An exposed stretch of β-sheet is an awkward thing to recognise. Nonpolar and charged side chains stand side by side on it, and a partner must cover the former without stripping water from the latter and offering nothing in return. A site of this kind, made of strands and their flanking loops, faced a 121-residue nanobody on TsaE, a tRNA threonylcarbamoyladenosine biosynthesis protein from Chloroflexota. All structures and binding effects described here were computed rather than measured.

The target sequence was: MSDLLDIRQQYVFLSGSPTSTFHFGRRLGERLKGGSIIALIGELGCGKTLFTRGICVGLGIPERQVSSPTFAFVNEYQGRLSVFHIDLYRIGDIAEGFDIGILDYLARAASGVIVLEWAEKVLSLLPNDYLQVHFEVLSARRRQLALIGFGGKFGGLLRELGDQ

The starting nanobody, numbered sequentially rather than by an antibody scheme, was: QVQLQESGGGLVQAGGSLRLSCTTSGFTLYRAINSWFRQAPGEEREFVGAIIGALGYTDYADSVKGRFTISRDNAKNTFYLQMNSLKTEDTAVYYCARITGTIDVGQETVWGQGTQVTVSS

In silico complex, binder last:
Amino acid sequence: MSDLLDIRQQYVFLSGSPTSTFHFGRRLGERLKGGSIIALIGELGCGKTLFTRGICVGLGIPERQVSSPTFAFVNEYQGRLSVFHIDLYRIGDIAEGFDIGILDYLARAASGVIVLEWAEKVLSLLPNDYLQVHFEVLSARRRQLALIGFGGKFGGLLRELGDQ
Amino acid sequence: QVQLQESGGGLVQAGGSLRLSCTTSGFTLYRAINSWFRQAPGEEREFVGAIIGALGYTDYADSVKGRFTISRDNAKNTFYLQMNSLKTEDTAVYYCARITGTIDVGQETVWGQGTQVTVSS
């Protein structure tokens, strides 16, 4: 009816272990469609790369191929969809995001998947449809993943995850 | 039984301020997404803002950024919506919601009953 509504789809996953974090990432990856932007936000060591590894396995990418792209900024993987795995840890601000060509990667991900670690540094550059994932360390093994789907694209996916 | 109760609604002049409260029972606030939504007559319910997790990360709809602020008081199991510089288009029933997870299984969403905010010109 109205395309002007500001829609936020919300989901919370309470992970009991690193294995559960990985498995949740895999369930998400199995369900991703082209044009997916996954923005990961959380402190160092909270499980962002582990979750990304799960996503990639869910897309059919061997786990051993997935590594942290901190020094290269970007790793590219090919599974059921192309994946651009980007780590923004080392950039200081949004201007540096432009310098590494983040907008070019966002455009190239229109038919694939982009996973952004430390995405809070470039949130204002993201298009209307993306999935935001907030990691919080609860204990040595437990994590909270709070998911917010911006736009309308992720509502169906988040409901499917809740049904599992 | 878990319940959310909104309070603080009412009539206010454009340019004015109100603070809404959402009091929860039987659970803590910091292991959740705690959100405000609103619904004007004849419209779909729309997102207003949220406060997320123990670190209290906040997110707001573009239409309210800079005017609305969410905060919480974990000791009182209450979170708040401070609404400043109110406009007539902010007139709506305001609902609070709490989204929580169960370890490795699923989630639960709880809604309040709503509180009316009317902004007069």
């Amino acid at each position: 009816m109205s395309d002007l509504l500001d829609i936020r789809q919300q989901y919370v996953f309470l992970s009991g272990s690193p294995t559960s974090t990985f498995h949740f990432g895999r369930r998400l990856g199995e369900r991703l469609k082209g044009g997916s932007i996954i923005a990961l936000i959380g402190e160092l060591g909270c499980g962002k790369t582990l979750f990304t590894r799960g996503i990639c396995v869910g897309l059919g990418i061997p786990e051993r191929q997935v590594s942290s792209p901190t020094f290269a900024f970007v790793n590219e993987y090919q599974g059921r969809l192309s994946v651009f795995h980007i780590d923004l840890y080392r950039i200081g601000d949004i201007a540096e995001g432009f310098d590494i060509g983040i907008l070019d990667y966002l455009a190239r991900a229109a038919s694939g998947v982009i996973v952004l670690e430390w995405a809070e540094k470039v949130l204002s550059l993201l298009p209307n449809d993306y999935l935001q994932v907030h990691f919080e360390v609860l204990s040595a093994r437990r994590r909270q993943l709070a998911l917010i789907g911006f736009g309308g694209k992720f509502g169906g996916l988040l409901r499917e995850l809740g049904d599992q | 039984q878990v319940q959310l109760q909104e309070s603080g609604g009412g009539l206010v002049q454009a340019g004015g301020s109100l603070r809404l409260s959402c009091t929860t029972s039987g659970f803590t606030l910091y292991r959740a997404i705690n959100s405000w939504f609103r619904q004007a007559p004849g419209e779909e319910r729309e997102f207003v803002g949220a406060i997320i997790g123990a670190l209290g990360y906040t997110d707001y709809a573009d239409s309210v950024k800079g005017r609305f602020t969410i905060s919480r008081d974990n000791a009182k199991n209450t979170f708040y919506l401070q609404m400043n510089s109110l406009k007539t288009e902010d007139t709506a029933v305001y609902y609070c919601a709490r989204i929580t997870g169960t370890i490795d299984v699923g989630q639960e969403t709880v809604w309040g009953q709503g509180t009316q905010v009317t902004v007069s010109s």

At the outset, the binder's I33, I52 and I99 lay against the target's strands, while its D59 formed a salt bridge with target R8. Each mutant was made from the running best, initially this design.

Under the I103W swap in CDR3, interaction with the target was predicted to be disfavoured. Isoleucine had rested on target L14 and R142. The tryptophan mutant could not be placed reliably, so no contacts were available to explain the loss.

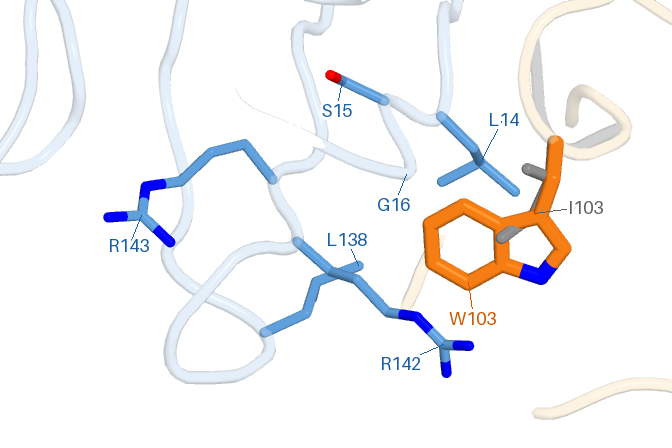
I103W is shown near target L14, L138 and R142, with the old side chain gray, the new one orange and target residues blue. Here and below, any dashes link polar atoms that lie close in one sampled model; the discussion ignores those that don't recur across predictions.

For I52M/I103D, the expected effect on affinity was severely detrimental. CDR2's I52 had covered target H134 and I148, and the mutant had no dependable pose. A charge beside target L14 or a more flexible chain at position 52 could have been responsible.

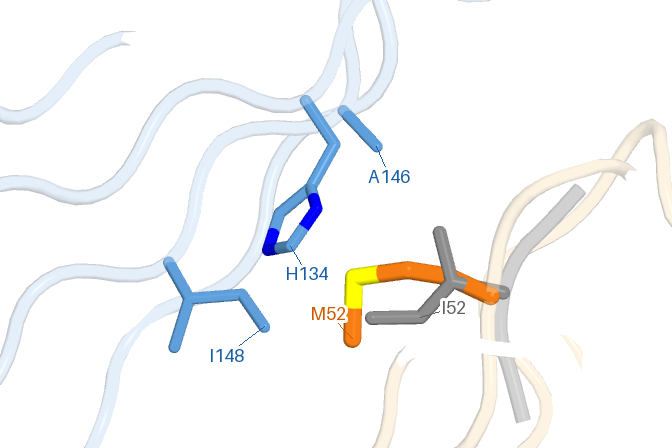
I52M is shown with target H134, A146 and I148.

With R31Y in CDR1, modelled binding held steady. Tyrosine kept arginine's contact with target L138, reached E136 and made a backbone hydrogen bond to Q144. The added contacts brought no clear advantage, and arginine stayed.

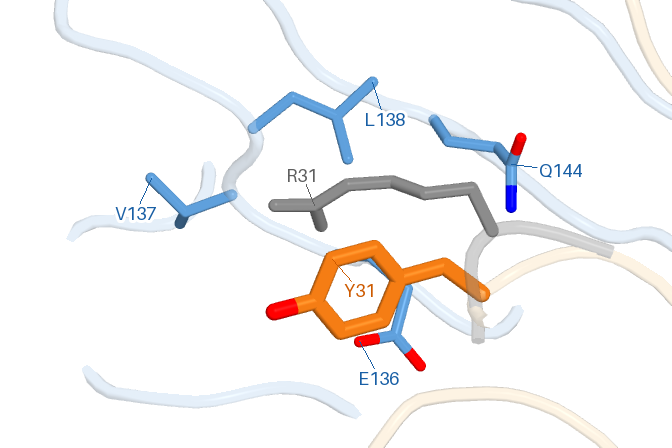
R31Y is shown near target E136, L138 and Q144, with the old binder laid onto the new pose.

Against the running best, the CDR3 mutant I103W/V105G was predicted to bind tighter, and it was carried forward. Tryptophan spanned target L14, L138 and R142, and glycine, replacing a scarcely engaged valine, made a backbone hydrogen bond to target Y11. The pose shifted, bringing binder F37 and I99 onto target I7 and costing binder D104 its hydrogen bonds to target L14, G16 and S20. Since tryptophan alone had fared worse, glycine probably gave the loop the freedom to seat the large ring.

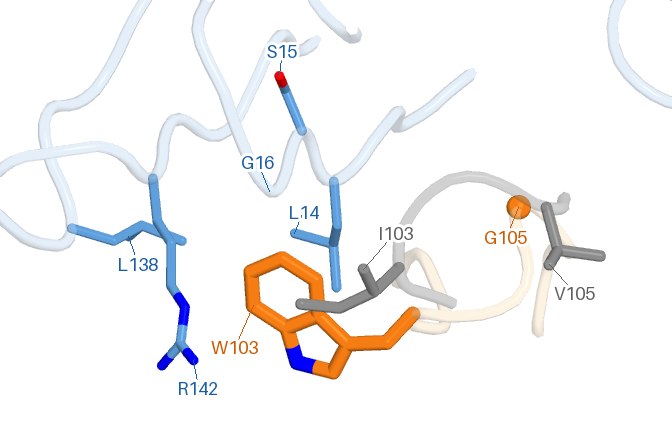
I103W/V105G is shown with target L14, S15, G16, L138 and R142.

Under R31G/G101D, the computed interaction was strongly disfavoured. Binder R31 had only grazed target L138 and Q144, and CDR3's G101 target V12 and L14. No reliable pose emerged. Aspartate may have been unwelcome beside those nonpolar residues, but the swaps were not tested separately.

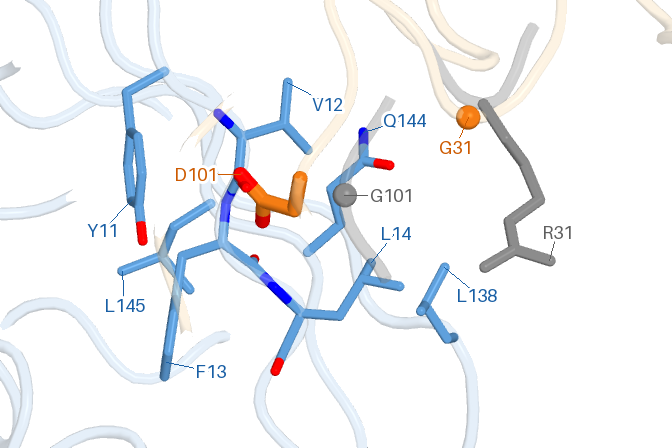
R31G/G101D is laid onto the earlier design's pose, near target V12, L14, L138 and Q144.

The predicted effect of D59L, in CDR2, was beneficial, and the swap was kept. In the shifted pose, aspartate had lacked its salt bridge, instead hydrogen-bonding to target Q132 and lying against F150. Leucine kept only the F150 contact. An aromatic face presumably suited a hydrocarbon better than a carboxylate, which is costly to remove from water.

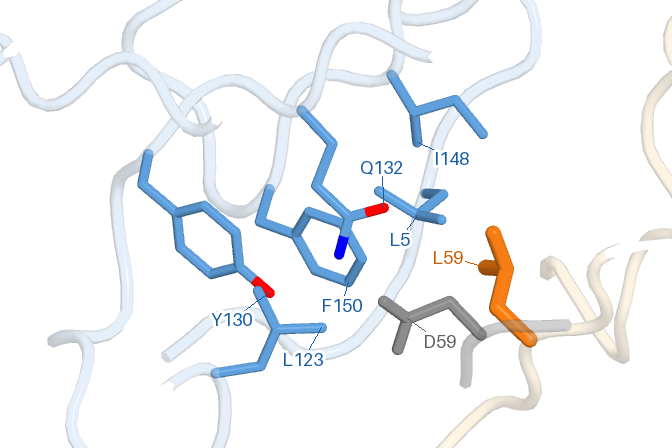
D59L is shown among target L5, Q132, I148 and F150.

When I99V was tried in CDR3, modelled binding rose, giving a new running best. Valine still met target I7 and Q10 but gave up V12, against which binder Q107 now settled, and binder G105 lost its bond to target Y11. Trimming a carbon may have let the loop sit more comfortably.

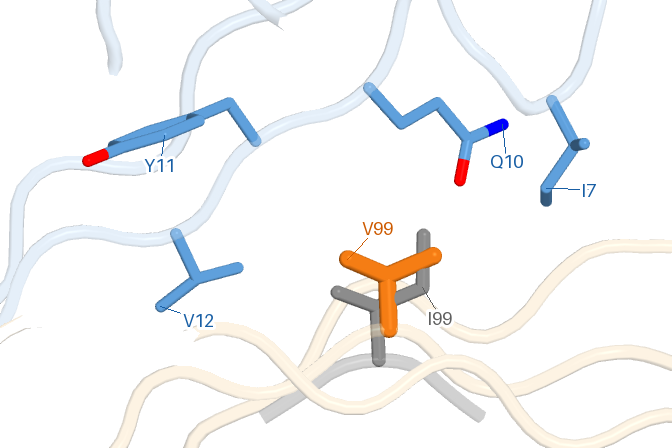
I99V is shown with target I7, Q10, Y11 and V12.

The T102G mutant and the running best were predicted to bind about equally, so threonine remained. Either residue merely brushed target L14 from CDR3. Gains elsewhere, including binder L55 against target E136, may have offset the contacts lost at target F150 and V12.

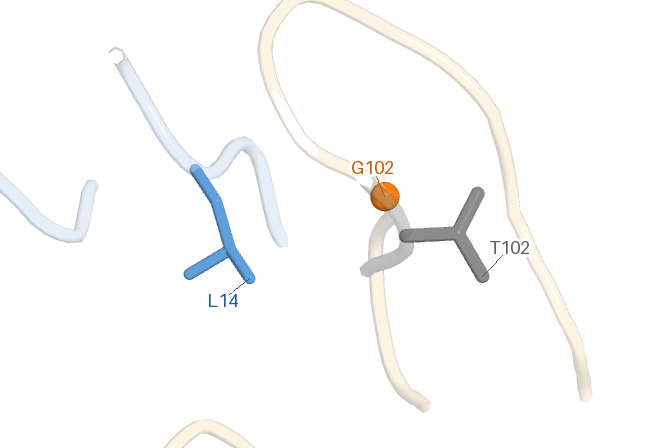
T102G is shown beside target L14.

Under T100S, also in CDR3, the computed interaction was essentially unaffected, and the swap was dropped. Both residues only skimmed target V12, suggesting that threonine's methyl group did little there.

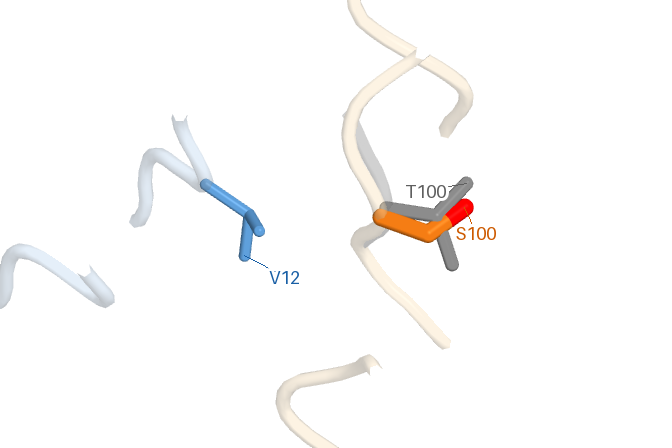
T100S is shown beside target V12.

For the reversion W103I, the expected effect on affinity was detrimental. Where tryptophan had bridged target L14, L138 and R142, isoleucine found no lasting contact, although binder G105 regained its bond to target Y11. With glycine at 105, the loop appeared to need the reach of the broad ring.

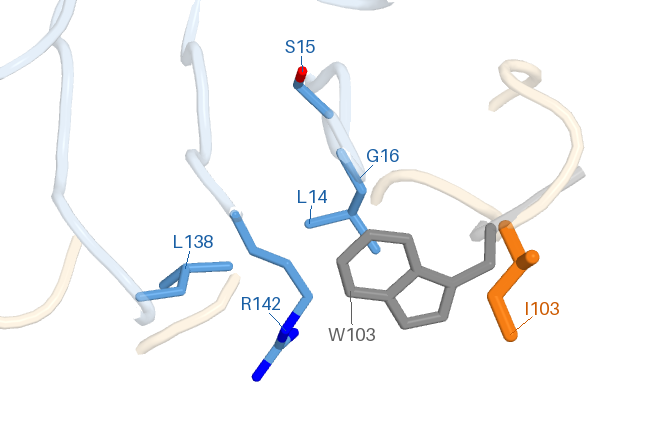
W103I is shown with target L14, L138 and R142.

With Y30N in CDR1, predicted binding stayed level, and tyrosine was retained. It had made only glancing contact with target E136 and Q144, as asparagine did with Q144, consistent with a position on the rim.

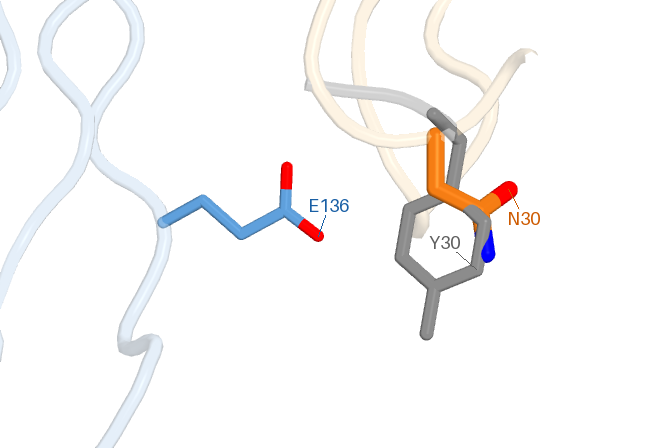
Y30N is shown near target E136.

Compared with the running best, the CDR1 mutant A32G bound tighter in the model and took its place. Alanine had hardly reached target Q144, whereas glycine made a backbone hydrogen bond to it, and binder W103 extended onto target S15. Losing the methyl group plausibly let the backbone approach or turn toward its partner.

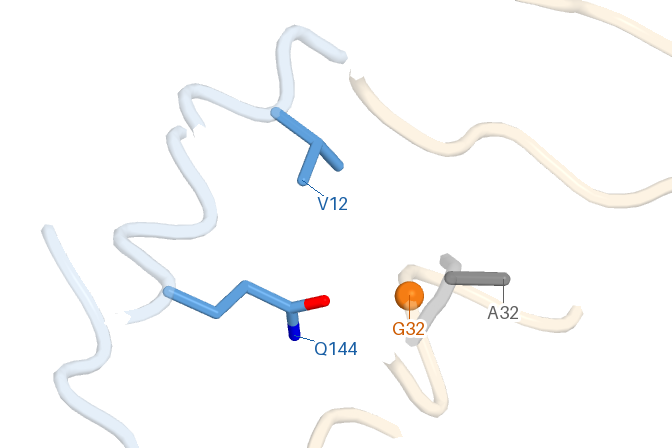
A32G is shown with target V12 and Q144.

Under R31L/L59D, interaction was predicted to be heavily disfavoured. Leucine at 31 met target E136, where arginine had merely skirted Q144. Aspartate at 59 exchanged leucine's hold on target I148 and F150 for a salt bridge with R8. The pose moved, and binder F37 and V99 left target I7 as binder F47 arrived there. The ion pair evidently did not repay what was lost.

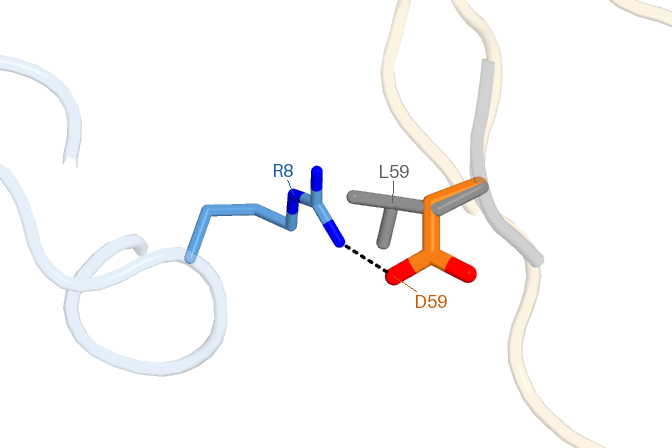
L59D is shown with target R8, the old binder laid onto the new pose.

The computed effect of L59D alone was detrimental, though less so. Aspartate still touched target F150 but no longer I148, supporting a nonpolar residue here. The difference implied that R31L had added to the previous loss, at least alongside aspartate.

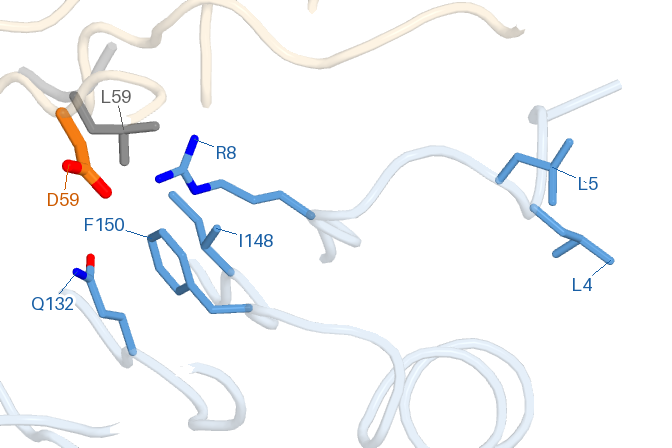
L59D is shown among target R8, Q132, I148 and F150.

When V99Y/W103F was tried, modelled binding dropped sharply. Tyrosine kept target Q10 but lost I7, while phenylalanine kept target L14 and R142 but lost S15 and L138. Too much bulk at 99 and too little at 103 were both plausible causes, and neither was isolated.

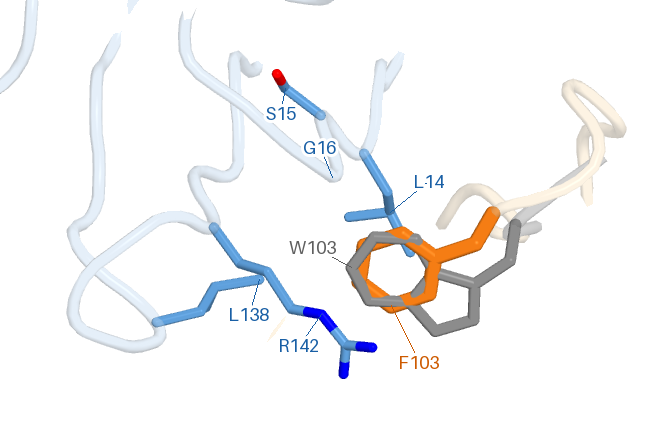
W103F is shown with target L14, S15, L138 and R142.

Set against the running best, the CDR2 mutant Y57L was expected to bind more weakly. Leucine touched target H134 just as tyrosine had, but binder L55 parted from target E43. A flat ring may have matched the histidine better than a branched chain did.

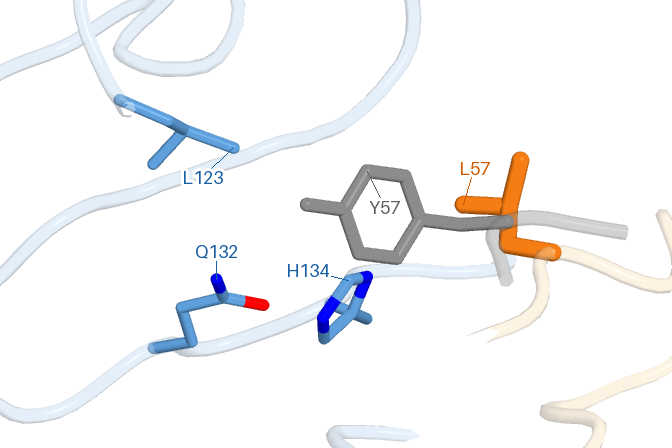
Y57L is shown with target L123, Q132 and H134.

Under Y57W, the predicted interaction was about unchanged, and tyrosine stayed. Tryptophan preserved the contact with target H134 and added I41 and E120. A larger aromatic seemed acceptable, but its extra surface earned nothing evident.

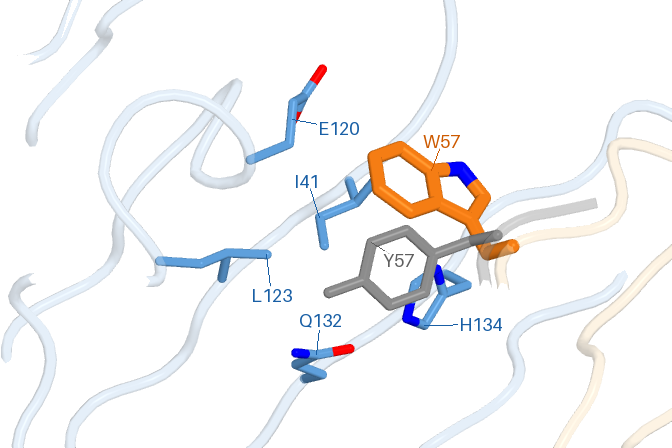
Y57W is shown with target I41, E120 and H134.

For G53R/Y57H in CDR2, the modelled effect on affinity was detrimental. Glycine had lain just within reach of target E136 and Q144, and arginine found no stable partner. Histidine stayed against target H134 and added a hydrogen bond, but binder A54 lost its backbone bond to target E136, and binder L55 left target E43. Arginine may have distorted the loop, although histidine could not be excluded as a cause.

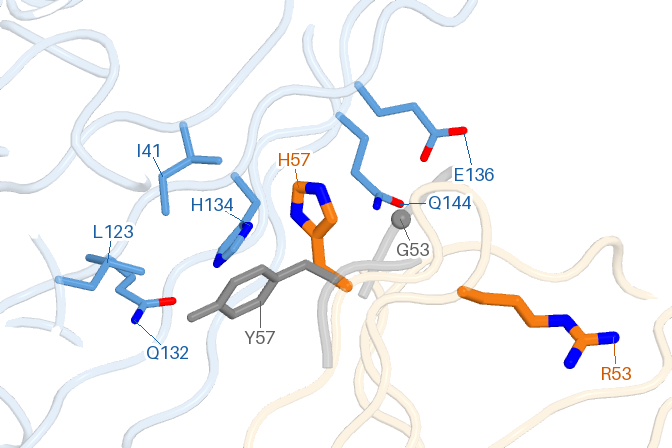
G53R/Y57H is shown with target H134, E136 and Q144.

The best design overall was A32G/D59L/I99V/I103W/V105G, which had a confidently modelled interface and was predicted to bind far better than the start.

Its sequence was: QVQLQESGGGLVQAGGSLRLSCTTSGFTLYRGINSWFRQAPGEEREFVGAIIGALGYTLYADSVKGRFTISRDNAKNTFYLQMNSLKTEDTAVYYCARVTGTWDGGQETVWGQGTQVTVSS

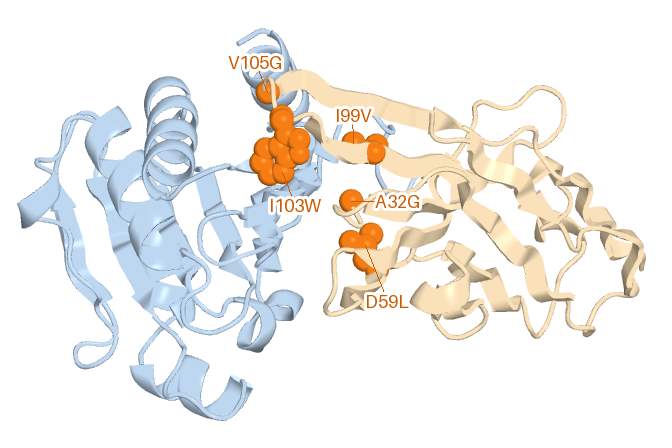
The final complex is shown with the target pale blue, the binder pale orange and the side chains that differ from the start as orange spheres.

The predictions favoured a binder that covered the sheet with well-fitted nonpolar side chains. Binder I33 lay on target Q10, V12, A146 and I148, binder I52 on target H134 and I148, and a leucine at 59 on target I148 and F150. A compact valine at 99 joined framework F37 and W111 around target I7. Position 57 did best with tyrosine or tryptophan against target H134, and position 103 with tryptophan across target L14, S15, L138 and R142, provided that glycine stood at 105. Polar recognition relied largely on backbone groups, with binder G32 bonding to target Q144, binder A54 to target E136 and binder Q107 to the main chain of target V12, alongside binder S35's bond to target Q10.

The same predictions argued against aspartate at 59 and leucine at 57. Less certainly, because these swaps came in pairs, they discouraged new charges at 53, 101 or 103 and a bulky ring at 99. The swaps tried at 30, 100 and 102 made little difference, and extra contacts alone were no assurance of tighter predicted binding.